# Antibody Fv design against a bacterial plasmid stabilization protein

Target, a bacterial plasmid stabilization protein (residues unprefixed): MKFRIEKSFARDVDKIYDKRVLKKLRTIISMFEKVETIYEIPHVKKMEGYNTYYRIKISDYRLGIEMISTKEAILVRFLHRKDIYKYFPRKKQK

Starting Fv (heavy chain H: and light chain L:, each numbered sequentially): VH: EVQLLESGGGLVQPGGSLRLSCAASGFTVSDYSMSWVRQAPGKGLEWVSAIFMFGNITYYADSVKGRFTISRDNSKNTLYLQMNSLRAEDTAVYYCAKTYIGFDYWGQGTLVTVSS VL: DIQMTQSPSSLSASVGDRVTITCRASQSVGNRLNWYQQKPGKAPKLLIYAASKLLSGVPSRFSGSGSGTDFTLTISSLQPEDFATYYCQQHLYLSSVTFGQGTKVEIK

Predicted complex (target, then binder):
């Protein structure tokens, strides 16, 4: 499965000092290269009320994902569980 | 034993090009964000460029945007800085640094002199 | 861009003195402030991260304090090996890293 990384994800990760969390995140990111669907990744949930937004639980953190197709994902946010739902997903603008 | 070894510095004329290398040992270069920091003779530290630990997101100081390119070769465990259109103000010792809680490991630096 | 201003630019002190160096950010950086020591002809060395956390192997006479915009590095009892230039650095994001101009500490 293909994936891209947004600058917002990079900024979120830059704030994290916990090596254990970063190692778990790396493991999950490496799985994107190997899996055919997002549902093969552990602790994934589709976000309620949305068609293309998912989150993956990693310790006390949440990886926010936008699926732009069944085979391509965007890594958008990586925030503590208390913060992720305030900032992800952002409201769609049309 | 984390070690960083810069190479590729030297004397170059204005408008010329150089490629700096930073060979890493004791860690995998793709596991961390990496930065280039420079220091002009008798001056302070100036951050130049960085590459993010996940994927190929790159950042540049305004003074070098469009002229410098940071990259890494994971098979060689090496960080690069391609410097084009060099100017006298680019004269400095160039350090590579591993980024984690800050710049926790630095190389010894390589001198770049841009002069007629 | 976040400007970092150190004070003083230089100082002279005797062995055993308490030395204080200040660093001010032009906007809040939270606790994302680091301190480095650089001796002549050497690469900088990280001393303190996250404003106040001592890197392993750094002598306990070094301490850092502050948050937001105002930060302080303190050497409680200056030693001859502490002759160096000290830099603060904000590291809020990898995309926008800035250093203070440096503080040269000379031992009388």
């Amino acid at each position: 499965m293909k994936f891209r990384i947004e600058k917002s994800f990079a900024r979120d990760v830059d704030k994290i000092y916990d090596k254990r969390v970063l190692k778990k995140l790396r493991t999950i990111i490496s799985m994107f290269e190997k899996v055919e669907t997002i549902y093969e990744i552990p602790h994934v949930k589709k976000m309620e009320g949305y068609n293309t937004y998912y989150r993956i639980k990693i310790s006390d953190y949440r990886l926010g994902i936008e699926m732009i197709s069944t085979k391509e994902a965007i890594l958008v946010r990586f925030l503590h569980r208390k913060d992720i739902y305030k900032y992800f997903p952002r409201k769609k603008q049309k | 034993e984390v070690q960083l070894l810069e190479s590729g510095g030297g004397l170059v004329q204005p408008g010329g090009s150089l490629r700096l290398s930073c060979a890493a040992s004791g860690f995998t270069v793709s596991d961390y964000s990496m930065s280039w920091v420079r220091q002009a003779p008798g001056k302070g530290l100036e951050w130049v460029s960085a590459i993010f630990m996940f994927g190929n997101i790159t950042y540049y100081a305004d003074s070098v945007k469009g002229r410098f390119t940071i990259s890494r070769d994971n098979s060689k465990n090496t960080l690069y800085l391609q410097m084009n259109s060099l100017r006298a103000e680019d004269t400095a010792v160039y350090y590579c640094a591993k980024t984690y809680i800050g710049f926790d490991y630095w190389g010894q630096g390589t001198l770049v002199t841009v002069s007629s | 861009d976040i400007q970092m201003t150190q004070s003083p630019s230089s100082l002279s002190a005797s062995v055993g003195d308490r030395v204080t160096i200040t660093c001010r950010a032009s906007q809040s950086v939270g606790n994302r402030l680091n301190w480095y020591q650089q001796k002549p002809g050497k690469a900088p060395k990280l001393l303190i991260y996250a404003a106040s956390k001592l890197l392993s192997g750094v002598p306990s006479r070094f301490s850092g304090s502050g948050s937001g915009t105002d930060f302080t590095l303190t050497i409680s009892s200056l030693q001859p090996e502490d002759f160096a230039t000290y830099y603060c650095q904000q590291h809020l994001y990898l995309s926008s890293v800035t250093f203070g101009q440096g503080t040269k500490v000379e031992i009388k």

All structures and binding effects here are computed predictions rather than measurements.

## Candidate 1

H:S30T + H:F52M + H:Y59D + H:Y100W alters all three heavy-chain loops. Originally, the H:S30 backbone hydrogen-bonds to target R26, H:F52 covers F9, A10 and V13, and H:Y59 grazes A10. H:Y100 lies against Y17 and K19 and bonds to the Y17 backbone.

The candidate scores far below the starting design. Its placement on the target is uncertain, so no individual swap can be blamed.

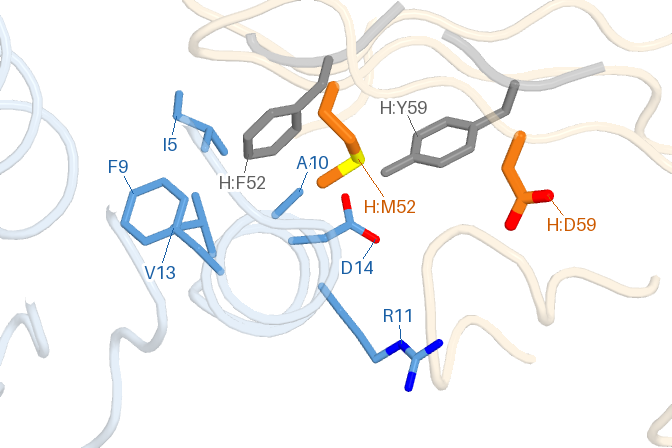
H:F52M + H:Y59D near F9, A10 and V13, with old side chains gray, new ones orange and target residues blue. Only one of the repeated predictions is pictured each time, with dashes for its possible hydrogen bonds; a bond that most other predictions lack is treated as absent in the text.

## Candidate 2

H:F52L + L:R32Q replaces the ring over F9, A10 and V13 and the arginine that hydrogen-bonds to Y17 and the D14 backbone. The pair is predicted to bind far worse. No reliable pose emerges, though both shorter side chains may fall short of their partners.

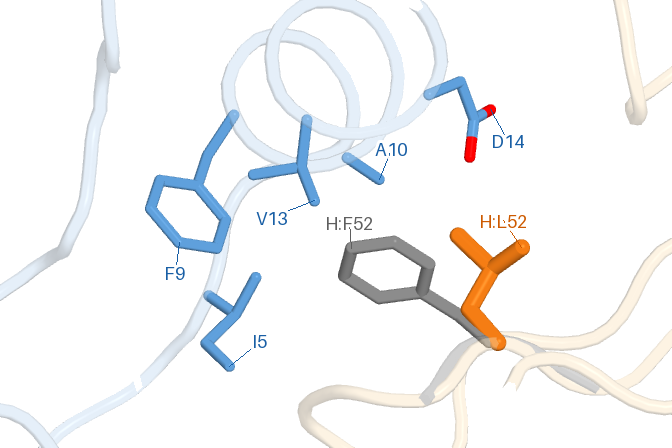
H:F52L overlaid on the earlier pose, beside F9, A10 and V13.

## Candidate 3

H:F52W + L:A50R enlarges the same ring and an alanine resting against Y17. This is expected to hurt greatly. H:W52 keeps the old contacts, adds I5 and hydrogen-bonds to D14, while L:R50 still meets Y17. These contacts do not explain the decline.

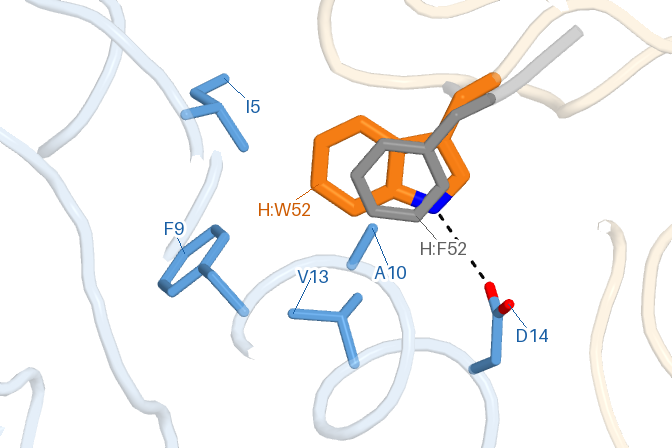
H:F52W among I5, F9, V13 and D14.

## Candidate 4

H:F52R + H:I57K + L:A50M + L:L92Q changes H:F52 and the residues that touch I5, Y17 and, marginally, K15. The set is predicted to destabilize the complex severely, and its pose is unresolved. Two positive charges probably suit the nonpolar I5, F9 and V13 surface poorly.

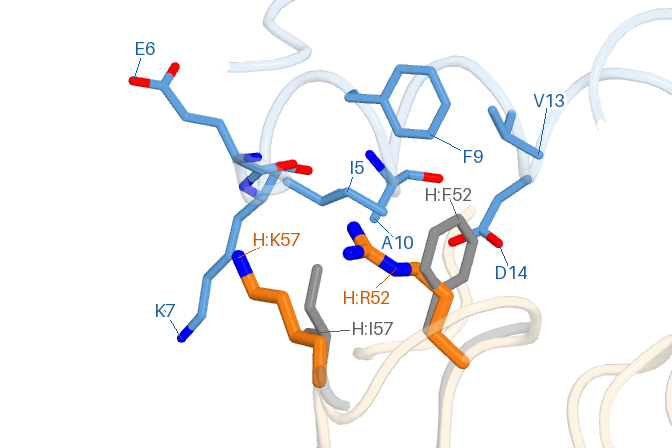
H:F52R + H:I57K overlaid on the earlier pose, near I5, F9 and V13.

## Candidate 5

H:S30T + H:I101S affects the backbone link to R26 and an isoleucine lying against Y17. The candidate scores below the start. Both contacts persist, but small, polar serine may cover the Y17 ring less well, although neither swap is tested alone.

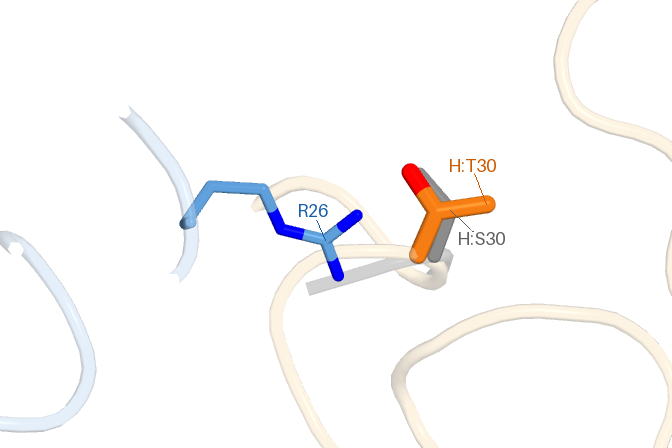
H:S30T beside R26.

## Candidate 6

H:Y32E + H:Y59M + L:Y93M + L:L94I spans both chains. H:Y32 grazes K19 and R26, H:Y59 grazes A10, L:Y93 lies along R11 and K15, and the L:L94 backbone bonds to D14.

Predicted binding is far worse. H:E32 forms a salt bridge with K19, but H:M59 has no stable partner, L:M93 keeps only R11 and L:I94 loses the D14 bond. The light-chain losses may outweigh the new charge pair.

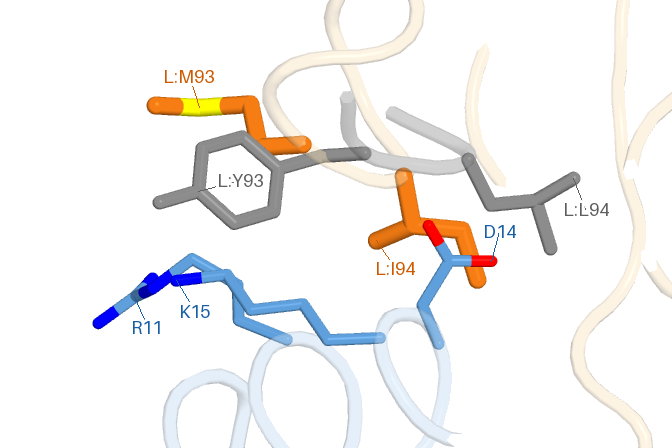
L:Y93M + L:L94I beside R11, D14 and K15.

## Candidate 7

H:S30L + H:F54S changes a backbone partner of R26 and the ring nestled among F9, V13, L25, R26 and I29. It scores far below the start and has no dependable pose. Serine would plausibly leave that largely hydrophobic site unfilled.

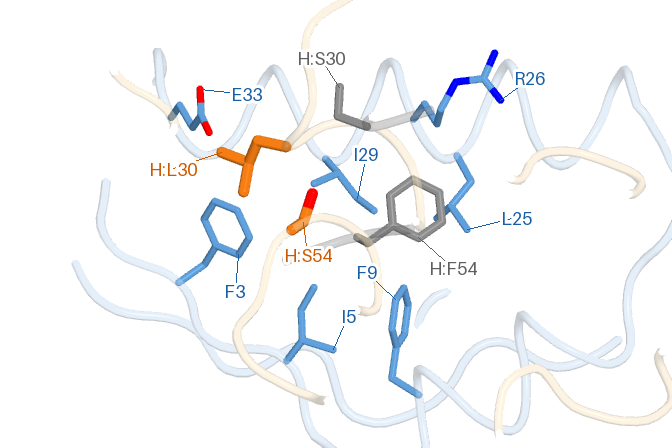
H:S30L + H:F54S near F9, L25, R26 and I29.

## Candidate 8

H:M53L + H:F54E + H:G55V + L:R32Y replaces that ring, its neighbors, which skim V13, R26 and I5, and the arginine bonded to D14 and Y17. Together they are expected to hurt badly. The geometry is uncertain, but burying glutamate among nonpolar residues is one likely cost.

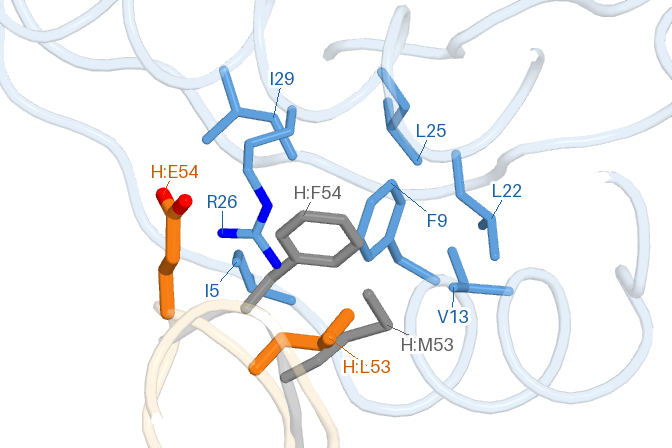
H:M53L + H:F54E overlaid on the earlier pose, near F9, V13 and I29.

## Candidate 9

H:Y32D + H:M53I changes two marginal contacts: H:Y32 with K19 and R26, and H:M53 with V13 and R26. The pair is predicted to stabilize the complex and becomes the best design so far.

H:D32 forms a salt bridge with K19, and the H:I53 backbone hydrogen-bonds to R26. Engaging both basic residues while keeping the existing contacts probably outweighs any repulsion from H:K98, now close to K19. Neither swap can be credited separately.

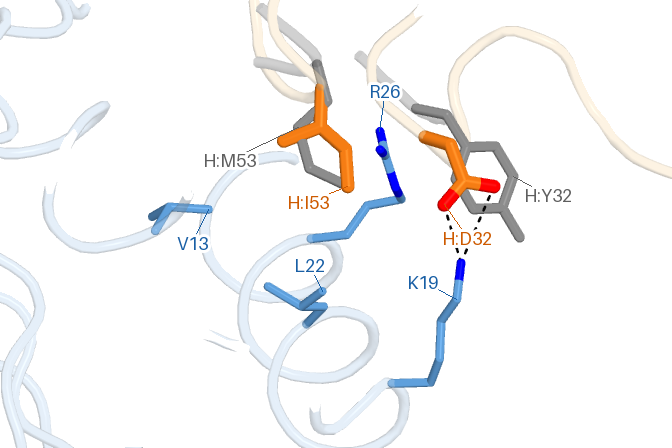
H:Y32D + H:M53I near V13, K19 and R26.

## Candidate 10

H:F52N + H:F54I + H:I57P + H:I101K, built on candidate 9, replaces both rings over F9 and V13 and the isoleucines against I5 and Y17. It scores far below that design.

H:N52 only skims V13 and D14, H:I54 loses F9 and V13, H:P57 shifts to A10 and H:K101 retains Y17. A new salt bridge from H:D31 to K23 apparently cannot offset the lost hydrophobic coverage.

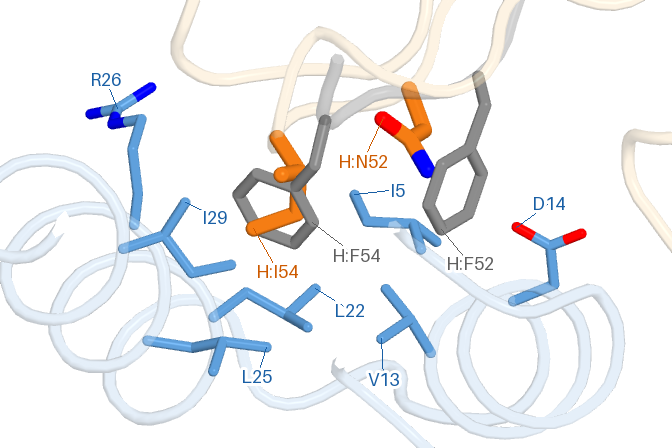
H:F52N + H:F54I near V13, L25, R26 and I29.

## Candidate 11

H:S30D + H:D32Y + H:Y100H + H:I101A alters an R26 partner, the aspartate paired with K19 and both heavy-chain residues against Y17. The result is predicted to bind far worse than candidate 9.

H:D30 and H:A101 keep their partners, but the K19 salt bridge disappears and H:H100 moves to V13, L22 and the I16 backbone. Light-chain contacts with D14, K15 and Y17 also thin out, suggesting a broader shift in the fit.

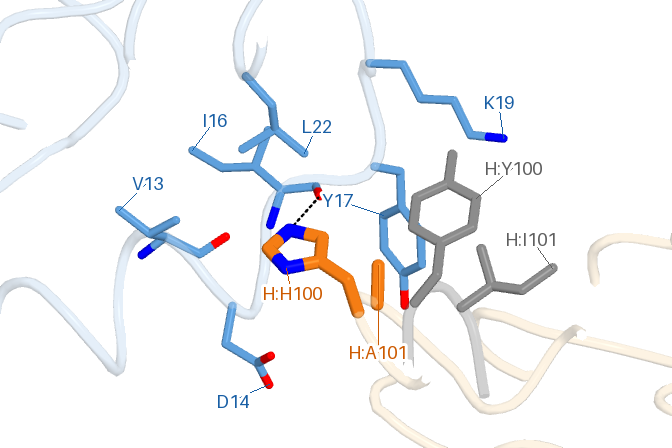
H:Y100H + H:I101A near V13, I16, Y17 and L22.

## Candidate 12

H:S30E + H:F54L changes the serine bonded to R26 and the ring between F9, V13, L25, R26 and I29. It is predicted to destabilize the complex strongly. H:E30 keeps the backbone bond, but H:L54 reaches only F9 and I29, suggesting that hydrophobicity without the ring's shape is insufficient.

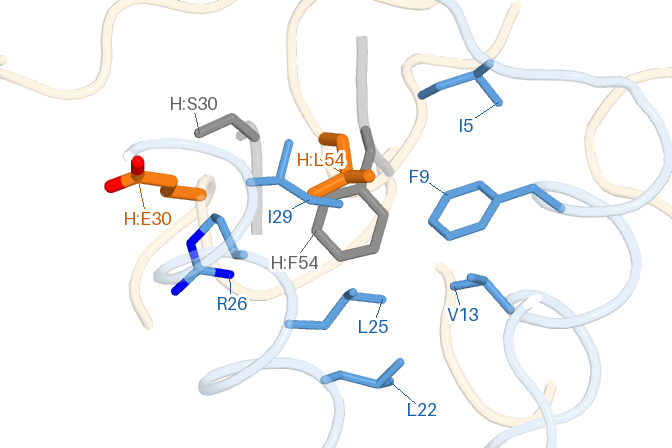
H:S30E + H:F54L near F9, L25, R26 and I29.

## Candidate 13

H:S30T + H:Y100R changes the same serine and the tyrosine against Y17 and K19. It scores about level with candidate 9, which remains the best design so far.

Both backbone hydrogen bonds survive, and H:R100 lies against K19 and L22, although H:D31 and H:D32 lose their salt bridges. The new packing may compensate, or those bridges may contribute only modestly.

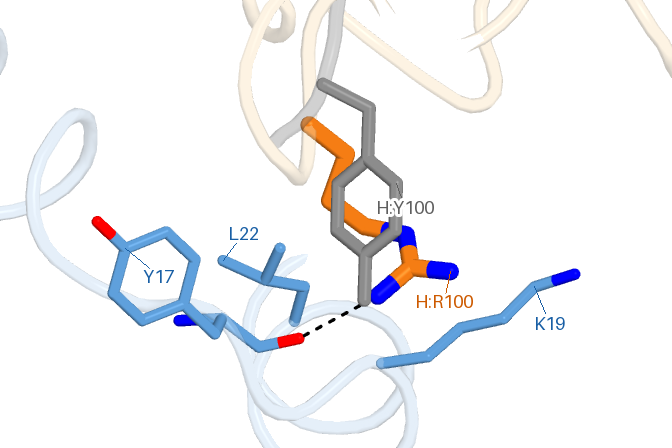
H:Y100R beside Y17, K19 and L22.

## Candidate 14

H:I57L + H:Y100H + H:I101K + L:H91L changes the isoleucine against I5, both heavy-chain partners of Y17 and a histidine with no lasting target contact. The combination is predicted to bind better than candidate 9, and all four swaps are carried forward.

H:H100 preserves the tyrosine's contacts, unlike in candidate 11, so its fit seems to depend on its surroundings. H:K101 rests on Y17, perhaps through its long aliphatic stem. H:L57 only brushes I5 and A10, H:F52 gains I5, and L:L91 remains unengaged. The contacts single out no swap as the cause.

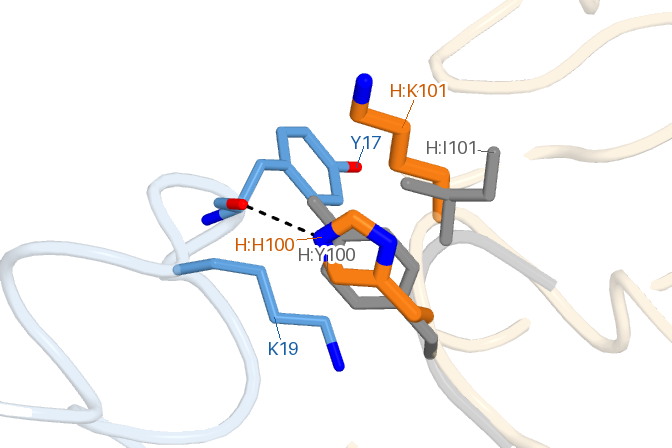
H:Y100H + H:I101K beside Y17 and K19.

## Candidate 15

H:L57I + H:H100Y + L:R32Y + L:Y93D restores the original residues near I5 and Y17. It also replaces the arginine engaging D14, K15 and Y17 and the tyrosine along R11 and K15. Relative to candidate 14, this is expected to hurt greatly.

The restored residues make their original contacts, and L:D93 pairs with R11 but loses K15. L:Y32 keeps only K15, making the lost arginine hydrogen bonds a plausible cause. H:F54 also loses F9, and L:A50 loses Y17.

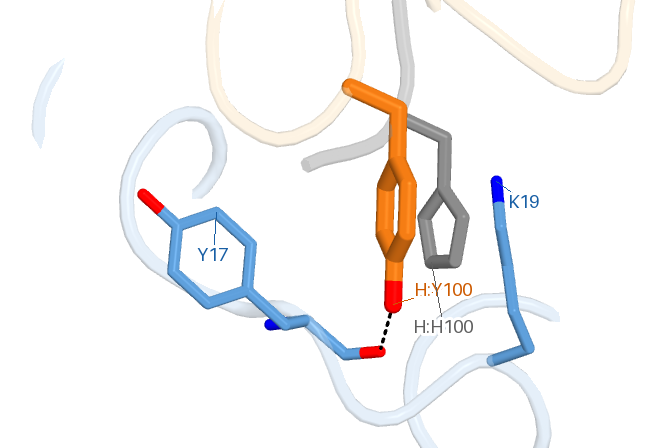
H:H100Y beside Y17 and K19.

## Candidate 16

H:D32R + L:L92D reverses the charge paired with K19 and replaces a leucine grazing K15. It scores far below the best design so far.

H:R32 merely brushes L22, L:D92 has no stable partner, L:R32 loses its hydrogen bonds and L:A50 leaves Y17. Repulsion between H:R32 and K19 may disturb this whole region.

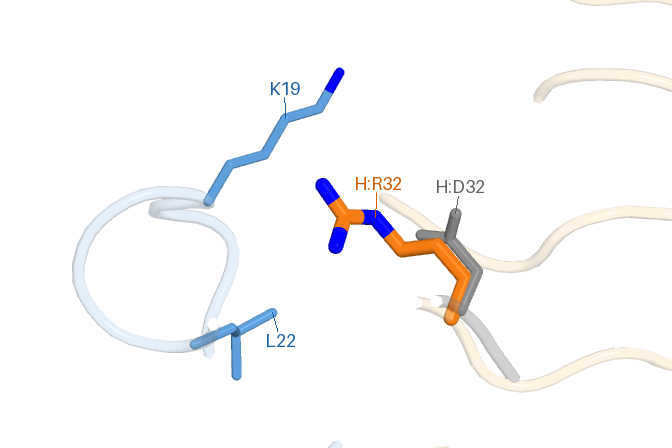
H:D32R near K19 and L22.

## Candidate 17

H:F54R + L:Y93F replaces the ring among F9, L25 and I29 and removes the hydroxyl from the tyrosine along R11 and K15. Binding is predicted to be far worse, with no trustworthy pose. Charge in the hydrophobic site seems the likelier cause.

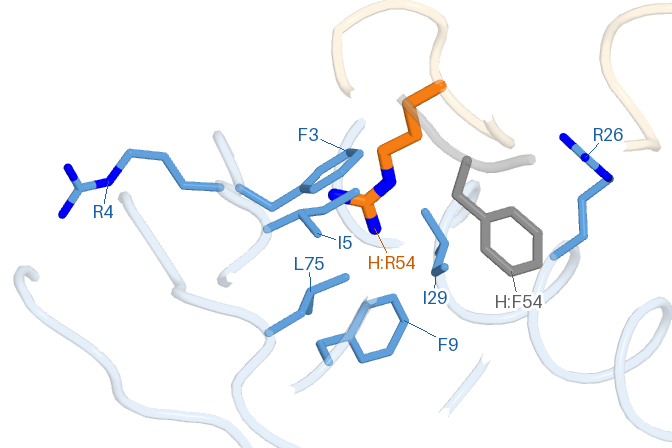
H:F54R overlaid on the earlier pose, near F9, R26 and I29.

## Candidate 18

H:F54W + L:S95I enlarges that same ring and replaces a serine with no regular target partner. The pair is predicted to destabilize the complex sharply.

H:W54 keeps the phenylalanine's contacts and L:I95 reaches K7, but H:I53 loses its backbone bond to R26. The bulkier ring may displace the loop.

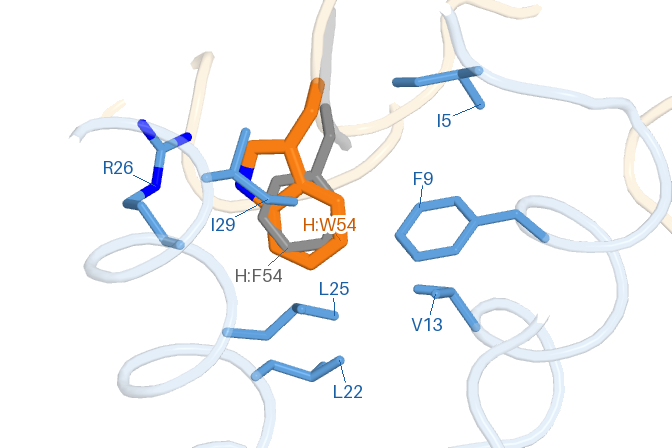
H:F54W among F9, V13, L25, R26 and I29.

## Final design and what the predictions favor

Candidate 14 is the best overall and is predicted to bind far better than the start. It carries H:Y32D + H:M53I + H:I57L + H:Y100H + H:I101K + L:H91L.

Final sequence: VH: EVQLLESGGGLVQPGGSLRLSCAASGFTVSDDSMSWVRQAPGKGLEWVSAIFIFGNLTYYADSVKGRFTISRDNSKNTLYLQMNSLRAEDTAVYYCAKTHKGFDYWGQGTLVTVSS VL: DIQMTQSPSSLSASVGDRVTITCRASQSVGNRLNWYQQKPGKAPKLLIYAASKLLSGVPSRFSGSGSGTDFTLTISSLQPEDFATYYCQQLLYLSSVTFGQGTKVEIK

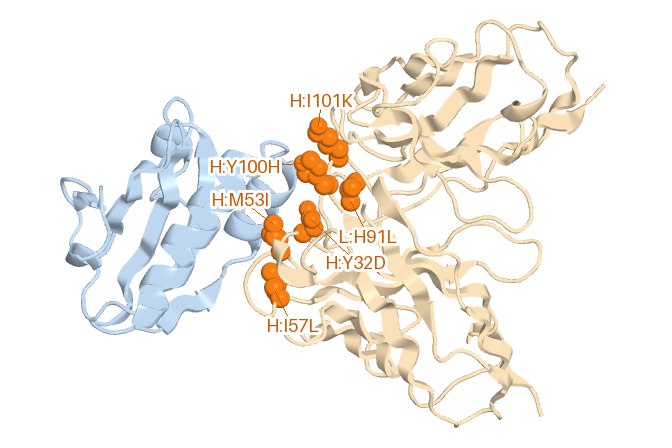
The final complex, with the target pale blue, the binder pale orange and side chains that differ from the start as orange spheres.

The predictions favor phenylalanine at H:52 and H:54, covering the hydrophobic surface of I5, F9, A10, V13, L25 and I29. Around it, they favor aspartates at H:31 and H:32 facing R26 and K19, with backbone hydrogen bonds from H:30 and H:53 to R26.

At the Y17 loop, H:100 can bond to the backbone as histidine, tyrosine or arginine, while H:101 appears to suit lysine or isoleucine. The preferred light chain keeps L:R32 bonded to D14 and Y17, L:A50 against Y17, L:Y93 along R11 and K15, and the L:L94 backbone on D14.

The predictions argue against replacing either phenylalanine, even with tryptophan, and against removing L:R32, shrinking H:101 or placing a positive charge at H:32. Because every candidate combines swaps, these preferences for single positions remain inferences.